# A nanobody against a Flavobacteriales peroxiredoxin

The nanobody covers a patch of aromatic side chains, bordered by lysine-rich helices, on a thioredoxin-dependent peroxiredoxin from Flavobacteriales. All structures and binding changes here come from a computational model, and none is measured.

Target sequence: MQNNNRTSLKSKLDEKKENFELKADDNKKRAYKEGQESVEKSGIVSSAKQVGEKAPNFTLNNALGQPVELNNYLKKGNVVLTWYRGGWCPYCNITLHELQQELPNFKANGATLIALTPELPDKSISTAEKHDLEFEVLSDLGNKIAKEYGIVFKLTDEVAEMYNKSFDMNGYNGDKSNELPLAATYIINKSGEIIYAFLDADYRNRAEPSEITAFLKKN

Starting nanobody: EVQLVESGGGLVQPGGSLRLSCAASGFTFSDYAMGWFRQAPGQEREFVALIYRGNGSTDYEDSAKGRFTISRDNAKNTVYLQMNSLKPEDTGVYFCAAIDPFEGDYTDMDYWGQGTQVTVSS

Folding the sequences together gives this model.
């Protein structure tokens, strides 16, 4: 890691992207590129829940077995709702760390951060412990909630095979669907309306934590 | 600081067996694929075996298939290479290595150990 600048998530993610271009063989580069193009061509970004729409409610259990309901948090203020793909994903791990560093600023602006993931509870607990996360990390089994937000896509067969060989994605999620959510981030206000949406077909791009804070300050 | 420390090398007769171990520290072991490489005198370092992080999927170079078994114990941060039916051609320094399997491949491992000598002599 050559970058010791701690100013942005984007720069850290871009360094990871550059490292991939240097290290990966041509077959892996081609397969991942074709997989990414498949997500772009699916129209998922346009069909996902948008700013101005009502956020679907949900109740999921946290690591302690306690129910966490979106609407209960909305009574207290804005909710930053973000998805990550799994603890196997280096881009997700970088992002969760940076979100934890920004969390005090979200709280100072009256917001709660909730993260959803398709990985099984034992995996999501492991991910939260690895990064010392102080926000709710909830397992969305079978991508049930992500489907209500319209952010689920299916991997190409080739990428799914590579993922399962490399890190057993099916074991993380407890199913063989080969489905993943976009790494989307929403801000939802007290009335349940989506007021901010980061939607990108490229899993290597993420909402910038400082830009989320700036948005919260204005809204 | 990342450290990979190999052990278990030695002198063995053809047809014999050795078990190599590699103790890892300084990184999240369960996030990495772990591998073994070997280098004979005057030769380039060669891939021997890799074990991925998840379900234990493995890759072997052709001459190792059926004779060598790579395994890992995430609770002990340790990767093993069980080498059976050893041949003089297996002589060399055996290196433990680690790579993030999401993006990397065998040609550019992230971390390397210092090696342990294996000598197979008749």
């Amino acid at each position: 890691m050559q970058n010791n600048n701690r100013t942005s998530l984007k720069s850290k993610l871009d360094e990871k992207k550059e490292n991939f271009e240097l290290k990966a063989d041509d077959n892996k580069k081609r397969a991942y590129k074709e997989g990414q193009e498949s997500v772009e061509k699916s129209g998922i970004v346009s069909s996902a829940k948008q700013v101005g729409e009502k956020a679907p409610n949900f109740t999921l259990n946290n690591a302690l077995g306690q129910p966490v309901e979106l609407n209960n948090y909305l009574k207290k203020g804005n909710v930053v709702l973000t998805w990550y793909r799994g603890g196997w994903c280096p881009y997700c791990n970088i992002t969760l760390h940076e979100l934890q560093q920004e969390l005090p600023n979200f709280k100072a602006n009256g917001a709660t951060l909730i993260a959803l993931t398709p990985e099984l509870p034992d995996k999501s607990i492991s991910t939260a412990e690895k990064h010392d996360l102080e926000f709710e990390v909830l397992s969305d089994l079978g991508n049930k909630i992500a489907k209500e937000y319209g952010i689920v896509f299916k991997l190409t067969d080739e990428v799914a095979e590579m993922y399962n060989k490399s890190f057993d994605m099916n074991g993380y999620n407890g199913d063989k669907s080969n489905e993943l959510p976009l790494a989307a981030t929403y801000i939802i206000n007290k009335s349940g309306e989506i007021i901010y949406a980061f939607l990108d077909a490229d899993y290597r791009n993420r909402a910038e934590p400082s830009e989320i804070t700036a948005f919260l300050k204005k809204n | 600081e990342v450290q990979l420390v190999e052990s278990g090398g030695g002198l063995v007769q053809p047809g014999g067996s050795l078990r190599l171990s590699c103790a890892a520290s300084g990184f999240t072991f369960s996030d990495y694929a772990m591998g073994w490489f070997r280098q004979a005198p005057g030769q380039e370092r060669e891939f021997v075996a890799l074990i991925y992080r998840g379900n234990g999927s493995t890759d072997y170079e052709d001459s190792a298939k059926g004779r060598f078994t790579i395994s890992r114990d995430n609770a002990k941060n340790t990767v093993y290479l069980q080498m059976n039916s050893l041949k003089p051609e297996d002589t060399g320094v055996y290196f433990c290595a680690a790579i993030d399997p999401f993006e990397g491949d065998y040609t550019d491992m992230d971390y390397w150990g210092q090696g342990t000598q294996v000598t197979v002599s008749s």

Numbering runs sequentially along each chain, without an antibody scheme. At the start, CDR3 reaches the target's Y32, W88, Y91 and F167 and follows its K16–K28 rim. CDR2 lies against target K165 and S166, and CDR1 meets target K130.

## The edges of the aromatic patch

Round 1 makes E103Q in CDR3. The glutamate forms a salt bridge with target K16, rests against F20 and hydrogen-bonds to Y91. Under this edit, predicted binding is far worse. The variant cannot be placed reliably, but since glutamine is nearly the same size, the lost charge is the likely cause.

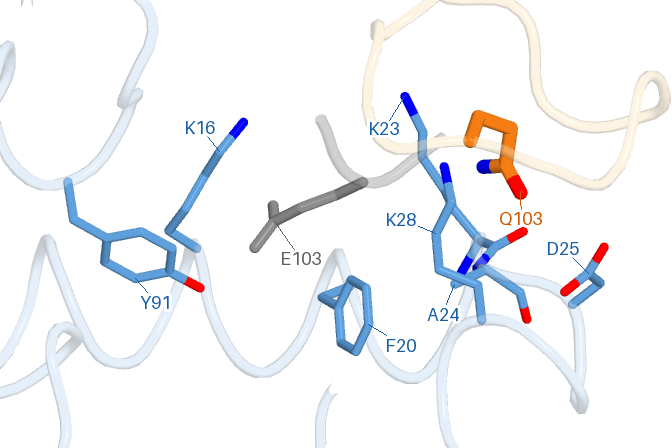
E103Q is overlaid on the earlier pose near target K16, F20 and Y91, with the old side chain gray, the new one orange and target residues blue. Here and below, any dashes link polar atoms that lie close in one sampled model; the text goes by what most predictions agree on, which may be fewer bonds.

Round 2 makes R53I in CDR2. The arginine lies against target W88 and F167, hydrogen-bonds to Y172 and pairs backbone to backbone with S166. Owing to this edit, the modelled complex strengthens, and the variant becomes the incumbent, the design that further edits build on. Isoleucine keeps only the S166 bond and the F167 contact, so a compact hydrophobe may suit this edge better than a long, charged chain.

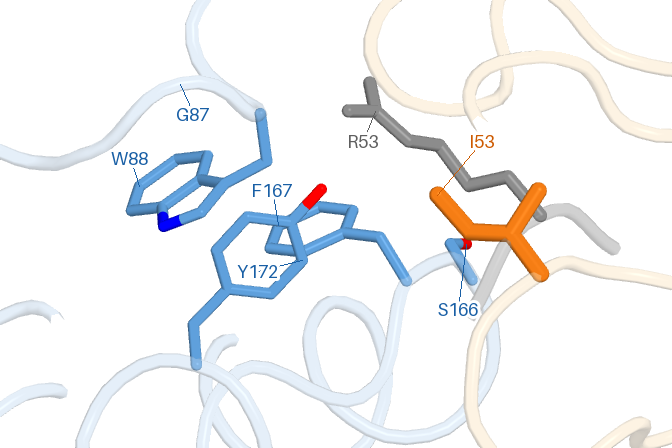
R53I is shown beside target W88, S166, F167 and Y172.

Round 3 combines I53F, G54H and D110I. I53 holds target S166 and F167, G54 grazes target F167 and D168, and D110 pairs with target K23. This variant is predicted to be a far worse binder than the incumbent. No dependable structure emerges; crowding in CDR2 and the loss of an acid are both plausible causes.

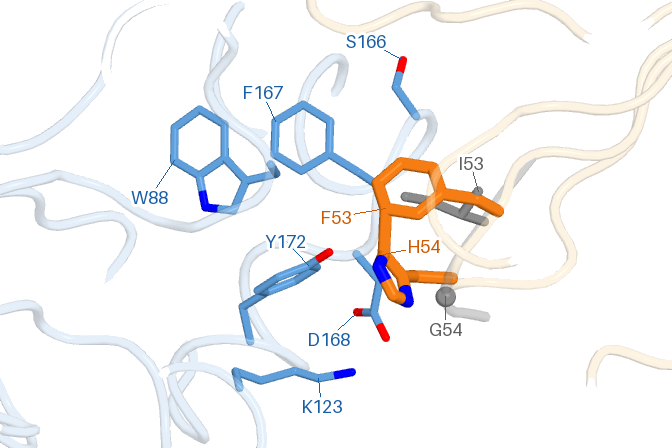
I53F and G54H are overlaid on the earlier pose near target W88, F167 and D168.

## CDR3 and the charged rim

Round 4 makes I99S, T107N and D108N. Neither I99 nor T107 has a steady partner, and D108 only brushes target K23. Together the edits greatly improve predicted binding, and all are carried forward.

N108 hydrogen-bonds to target N19 and settles against K23, N107 skims target K23 and D25, and S99 still has no steady contact. Elsewhere, binder D100 gains target P90, and P101 shifts from target S166 to W88 and F167. Packing of binder N55 against target D168, and of binder E103 against target K16, is lost. The loop seems to reseat itself, though no single edit can take the credit.

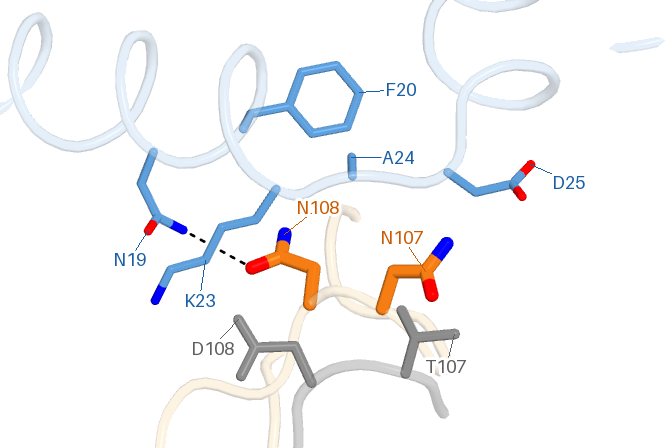
D108N and T107N are shown with target N19, K23 and D25.

Round 5 makes P101F, replacing the proline that now sits against target W88 and F167. Its computed effect is to reduce binding sharply. F101 makes a backbone hydrogen bond to target K28 but gives up the proline's packing. Binder D100 loses target P90, and binder F102 loses its bond to target K28 and its packing against Y32. Proline probably holds the loop in a shape its neighbours need.

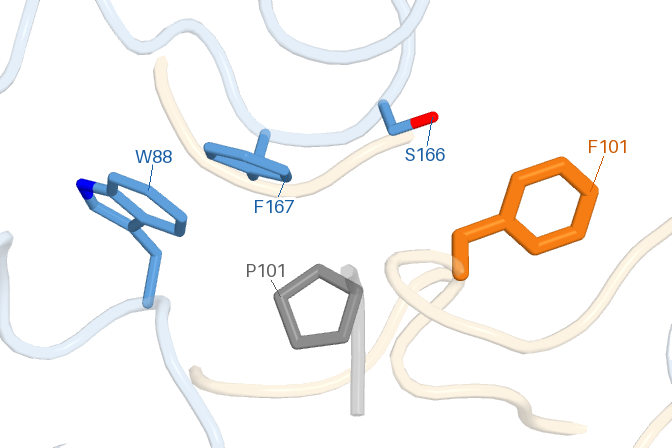
P101F is shown with target W88, S166 and F167.

Round 6 combines D59Q, P101L and D105W. D59 pairs with target K165, P101 meets target W88 and F167, and D105 lies along target A24 and D25, bonding to the latter's backbone. With these edits, binding is expected to be far worse. The variant has no trustworthy pose. Losing the proline may contribute, but its share cannot be separated.

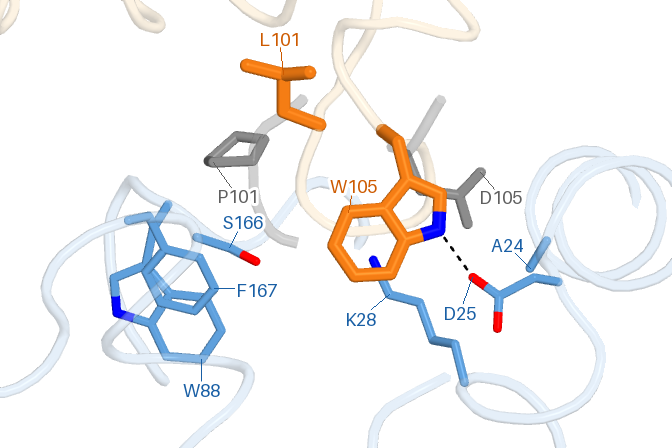
P101L and D105W are shown with target A24, D25, W88 and F167.

## The flanking lysines and the central pocket

Round 7 makes S57N, Y106E and D110E. S57 touches target K165, Y106 hydrogen-bonds to target D25, and D110 by now pairs with target K16. The predicted complex strengthens as a result, and this becomes the incumbent. N57 adds a hydrogen bond to the K165 backbone, E110 keeps the salt bridge, and E106 has no lasting partner. Binder N55 regains target D168, while P101 leaves target W88. The new backbone bond could explain the gain, but it is not tested alone.

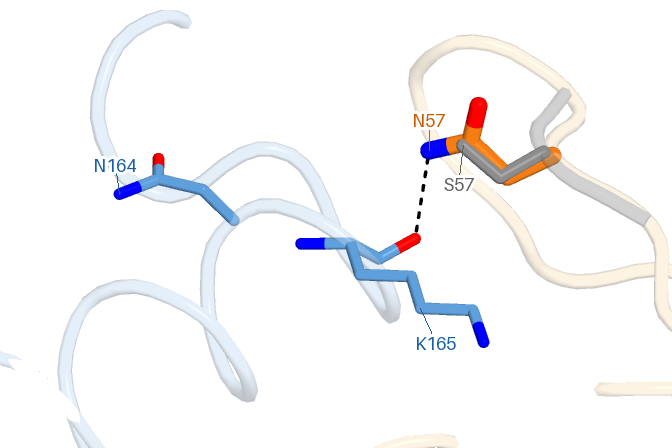
S57N is shown beside target N164 and K165.

Round 8 makes T28R, F102N and E110Q. T28 just reaches target K130, and E110 pairs with target K16. F102 fills a pocket of target Y32, W88, P90, Y91, Y163, F167 and Y203, its backbone bonding to K28 and Y32. The variant is modelled as a much poorer binder than the incumbent.

R28 leans on K130, but Q110 loses the salt bridge, and N102 manages only a hydrogen bond to Y32 and contact with P90 and F167. Binder I53 and E103 also lose hydrogen bonds. A small polar group in a hydrophobic pocket is probably part of the cost.

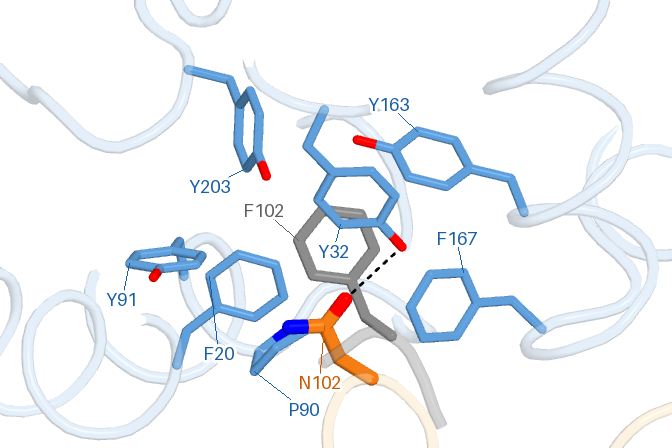
F102N is shown among target Y32, P90, Y91, Y163, F167 and Y203.

Round 9 combines Y52F, P101K and D105Y. Y52 covers target K165 and S166, P101 touches target F167, and D105 bonds to the backbone of target D25. These edits severely weaken predicted binding. The placement is too uncertain for contacts to explain why, though the proline is again among the residues replaced.

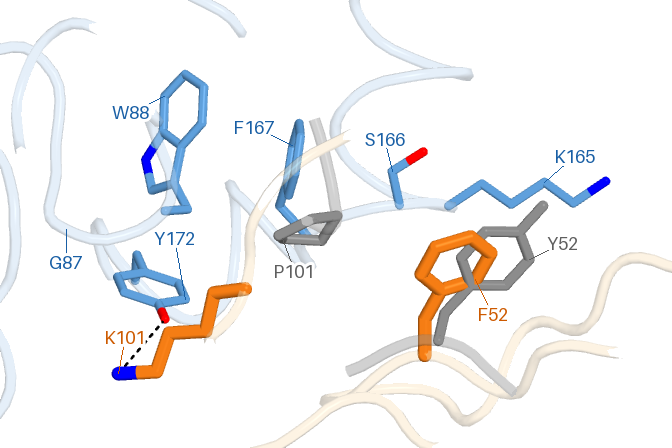
Y52F and P101K are shown with target W88, K165, S166 and F167.

Round 10 makes F102I alone, replacing the ring in the aromatic pocket. What this does to predicted binding is essentially nothing, and the incumbent keeps F102. Isoleucine retains the backbone bonds and most of the packing, though not against target Y32 and Y91, while binder P101 and E103 gain contacts. Read alongside F102N, this suggests that hydrophobic bulk matters more here than aromaticity.

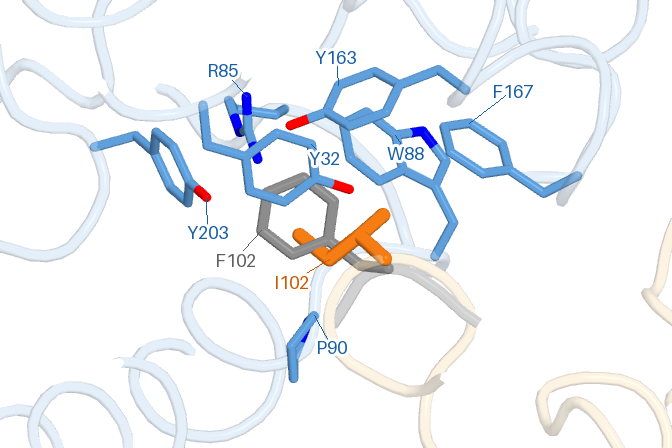
F102I is shown among target Y32, W88, P90, Y163, F167 and Y203.

## CDR2 over K165 and S166, and the CDR3 tip

Round 11 makes N55G, N57S and P101S. N55 touches target D168, N57 bonds to the backbone of target K165, and P101 meets target F167. Under these edits, computed binding is far worse. No pose is convincing, but smaller side chains and looser loops could both contribute.

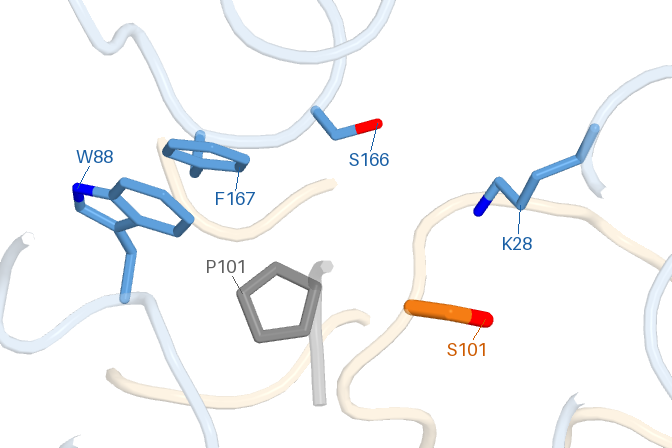
P101S is overlaid on the earlier pose near target W88, S166 and F167.

Round 12 makes Y52N, replacing the ring that lies across target K165 and S166. Owing to this edit, the modelled complex weakens. Asparagine still reaches S166 but not K165, which suggests that the ring's contact with the lysine is useful.

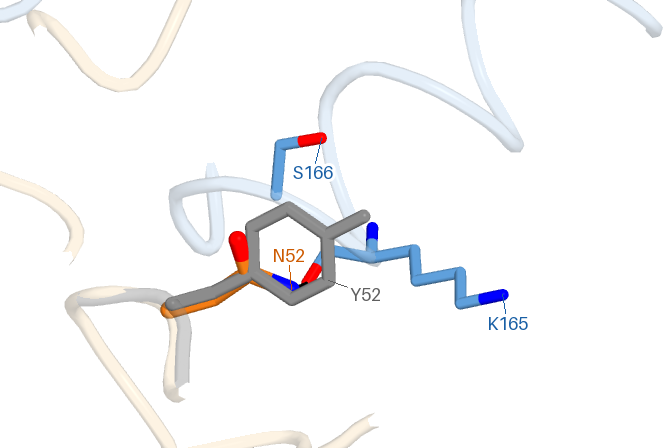
Y52N is shown beside target K165 and S166.

Round 13 combines Y52R, E103H and D105R. Y52 covers target K165 and S166, E103 engages target K16, F20 and Y91, and D105 holds target D25. The variant is predicted to bind far less well than the incumbent. Its contacts cannot be read with confidence, but adding positive charge and removing acids probably suits this lysine-rich surface poorly.

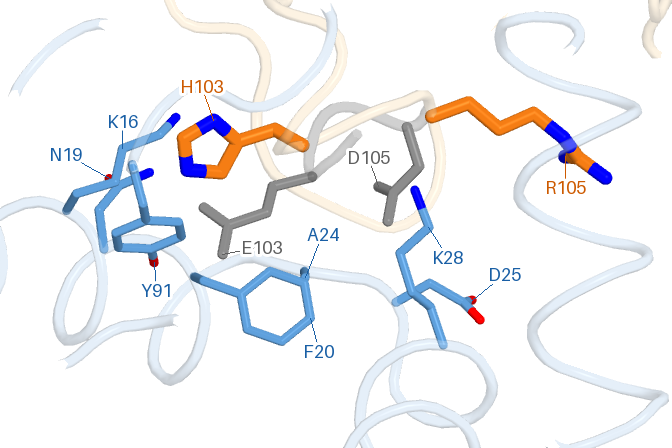
E103H and D105R are overlaid on the earlier pose near target K16, F20, D25 and Y91.

Round 14 makes Y52S, again at the ring over target K165 and S166. The edit greatly weakens predicted binding. Serine hydrogen-bonds to the S166 backbone, and its neighbours find new contacts. However, binder I53 loses its own bond to S166, N57 its packing against target K165, and P101 its contact with target F167. The tyrosine's bulk may help position both loops.

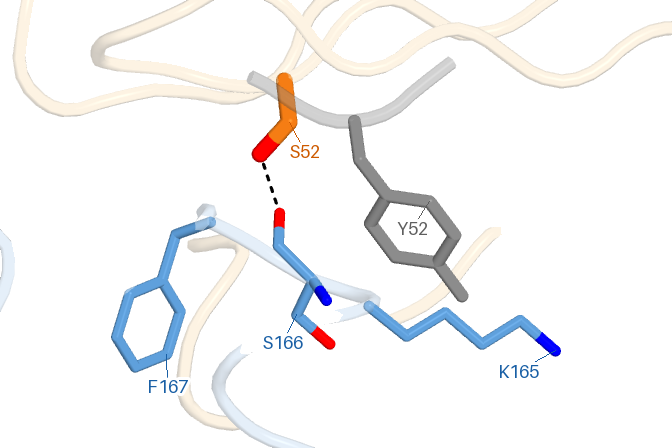
Y52S is shown with target K165, S166 and F167.

Round 15 makes Y52G, E103D and N108D. Y52 rests on target K165 and S166, E103 engages target K16, F20 and Y91, and N108 bonds to target N19 beside K23 and A24. The expected effect is a large reduction in binding. G52 scarcely reaches S166, and D108 loses the N19 bond. D103 keeps K16 and F20 and gains a backbone bond to target K28, but loses Y91. CDR2 also sheds bonds to the target backbone, so the cost may be spread across the edits.

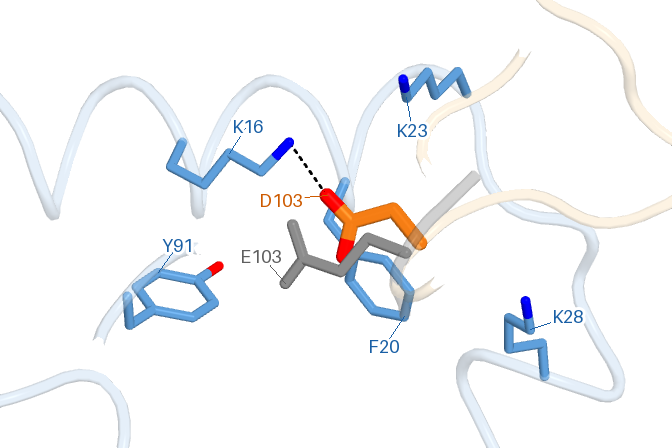
E103D is shown with target K16, F20, K28 and Y91.

## The whole interface

The best design carries R53I, S57N, I99S, Y106E, T107N, D108N and D110E. It is predicted to bind far better than the start, and its interface is modelled with confidence.

Final nanobody: EVQLVESGGGLVQPGGSLRLSCAASGFTFSDYAMGWFRQAPGQEREFVALIYIGNGNTDYEDSAKGRFTISRDNAKNTVYLQMNSLKPEDTGVYFCAASDPFEGDENNMEYWGQGTQVTVSS

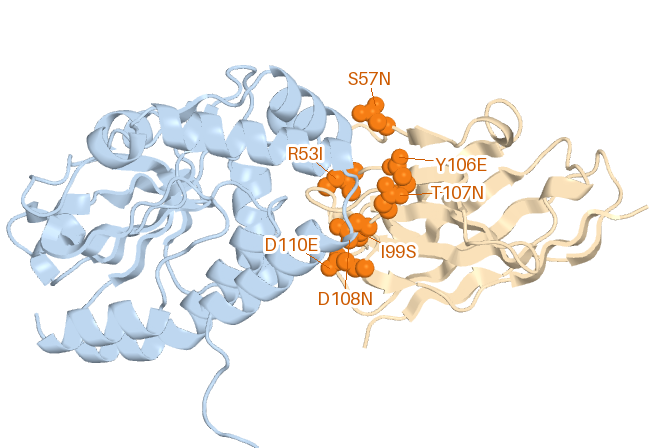
The final complex shows the target in pale blue and the binder in pale orange, with side chains that differ from the start as orange spheres.

The predictions favor a CDR3 tip with proline at 101, a hydrophobe such as phenylalanine or isoleucine at 102, and glutamate at 103 reaching target K16 and Y91. In CDR2 they favor tyrosine at 52 over small polar residues, and isoleucine at 53 over arginine.

Around this core, the preferred design has asparagines at 57 and 108 to supply hydrogen bonds, although each arrives with other edits. Its acids at 31, 59, 100 and 110 pair with target lysines. The predictions argue against replacing the proline, neutralizing 103 or shrinking 52. Less directly, they also disfavor a polar side chain in the pocket and added positive charge facing the rim.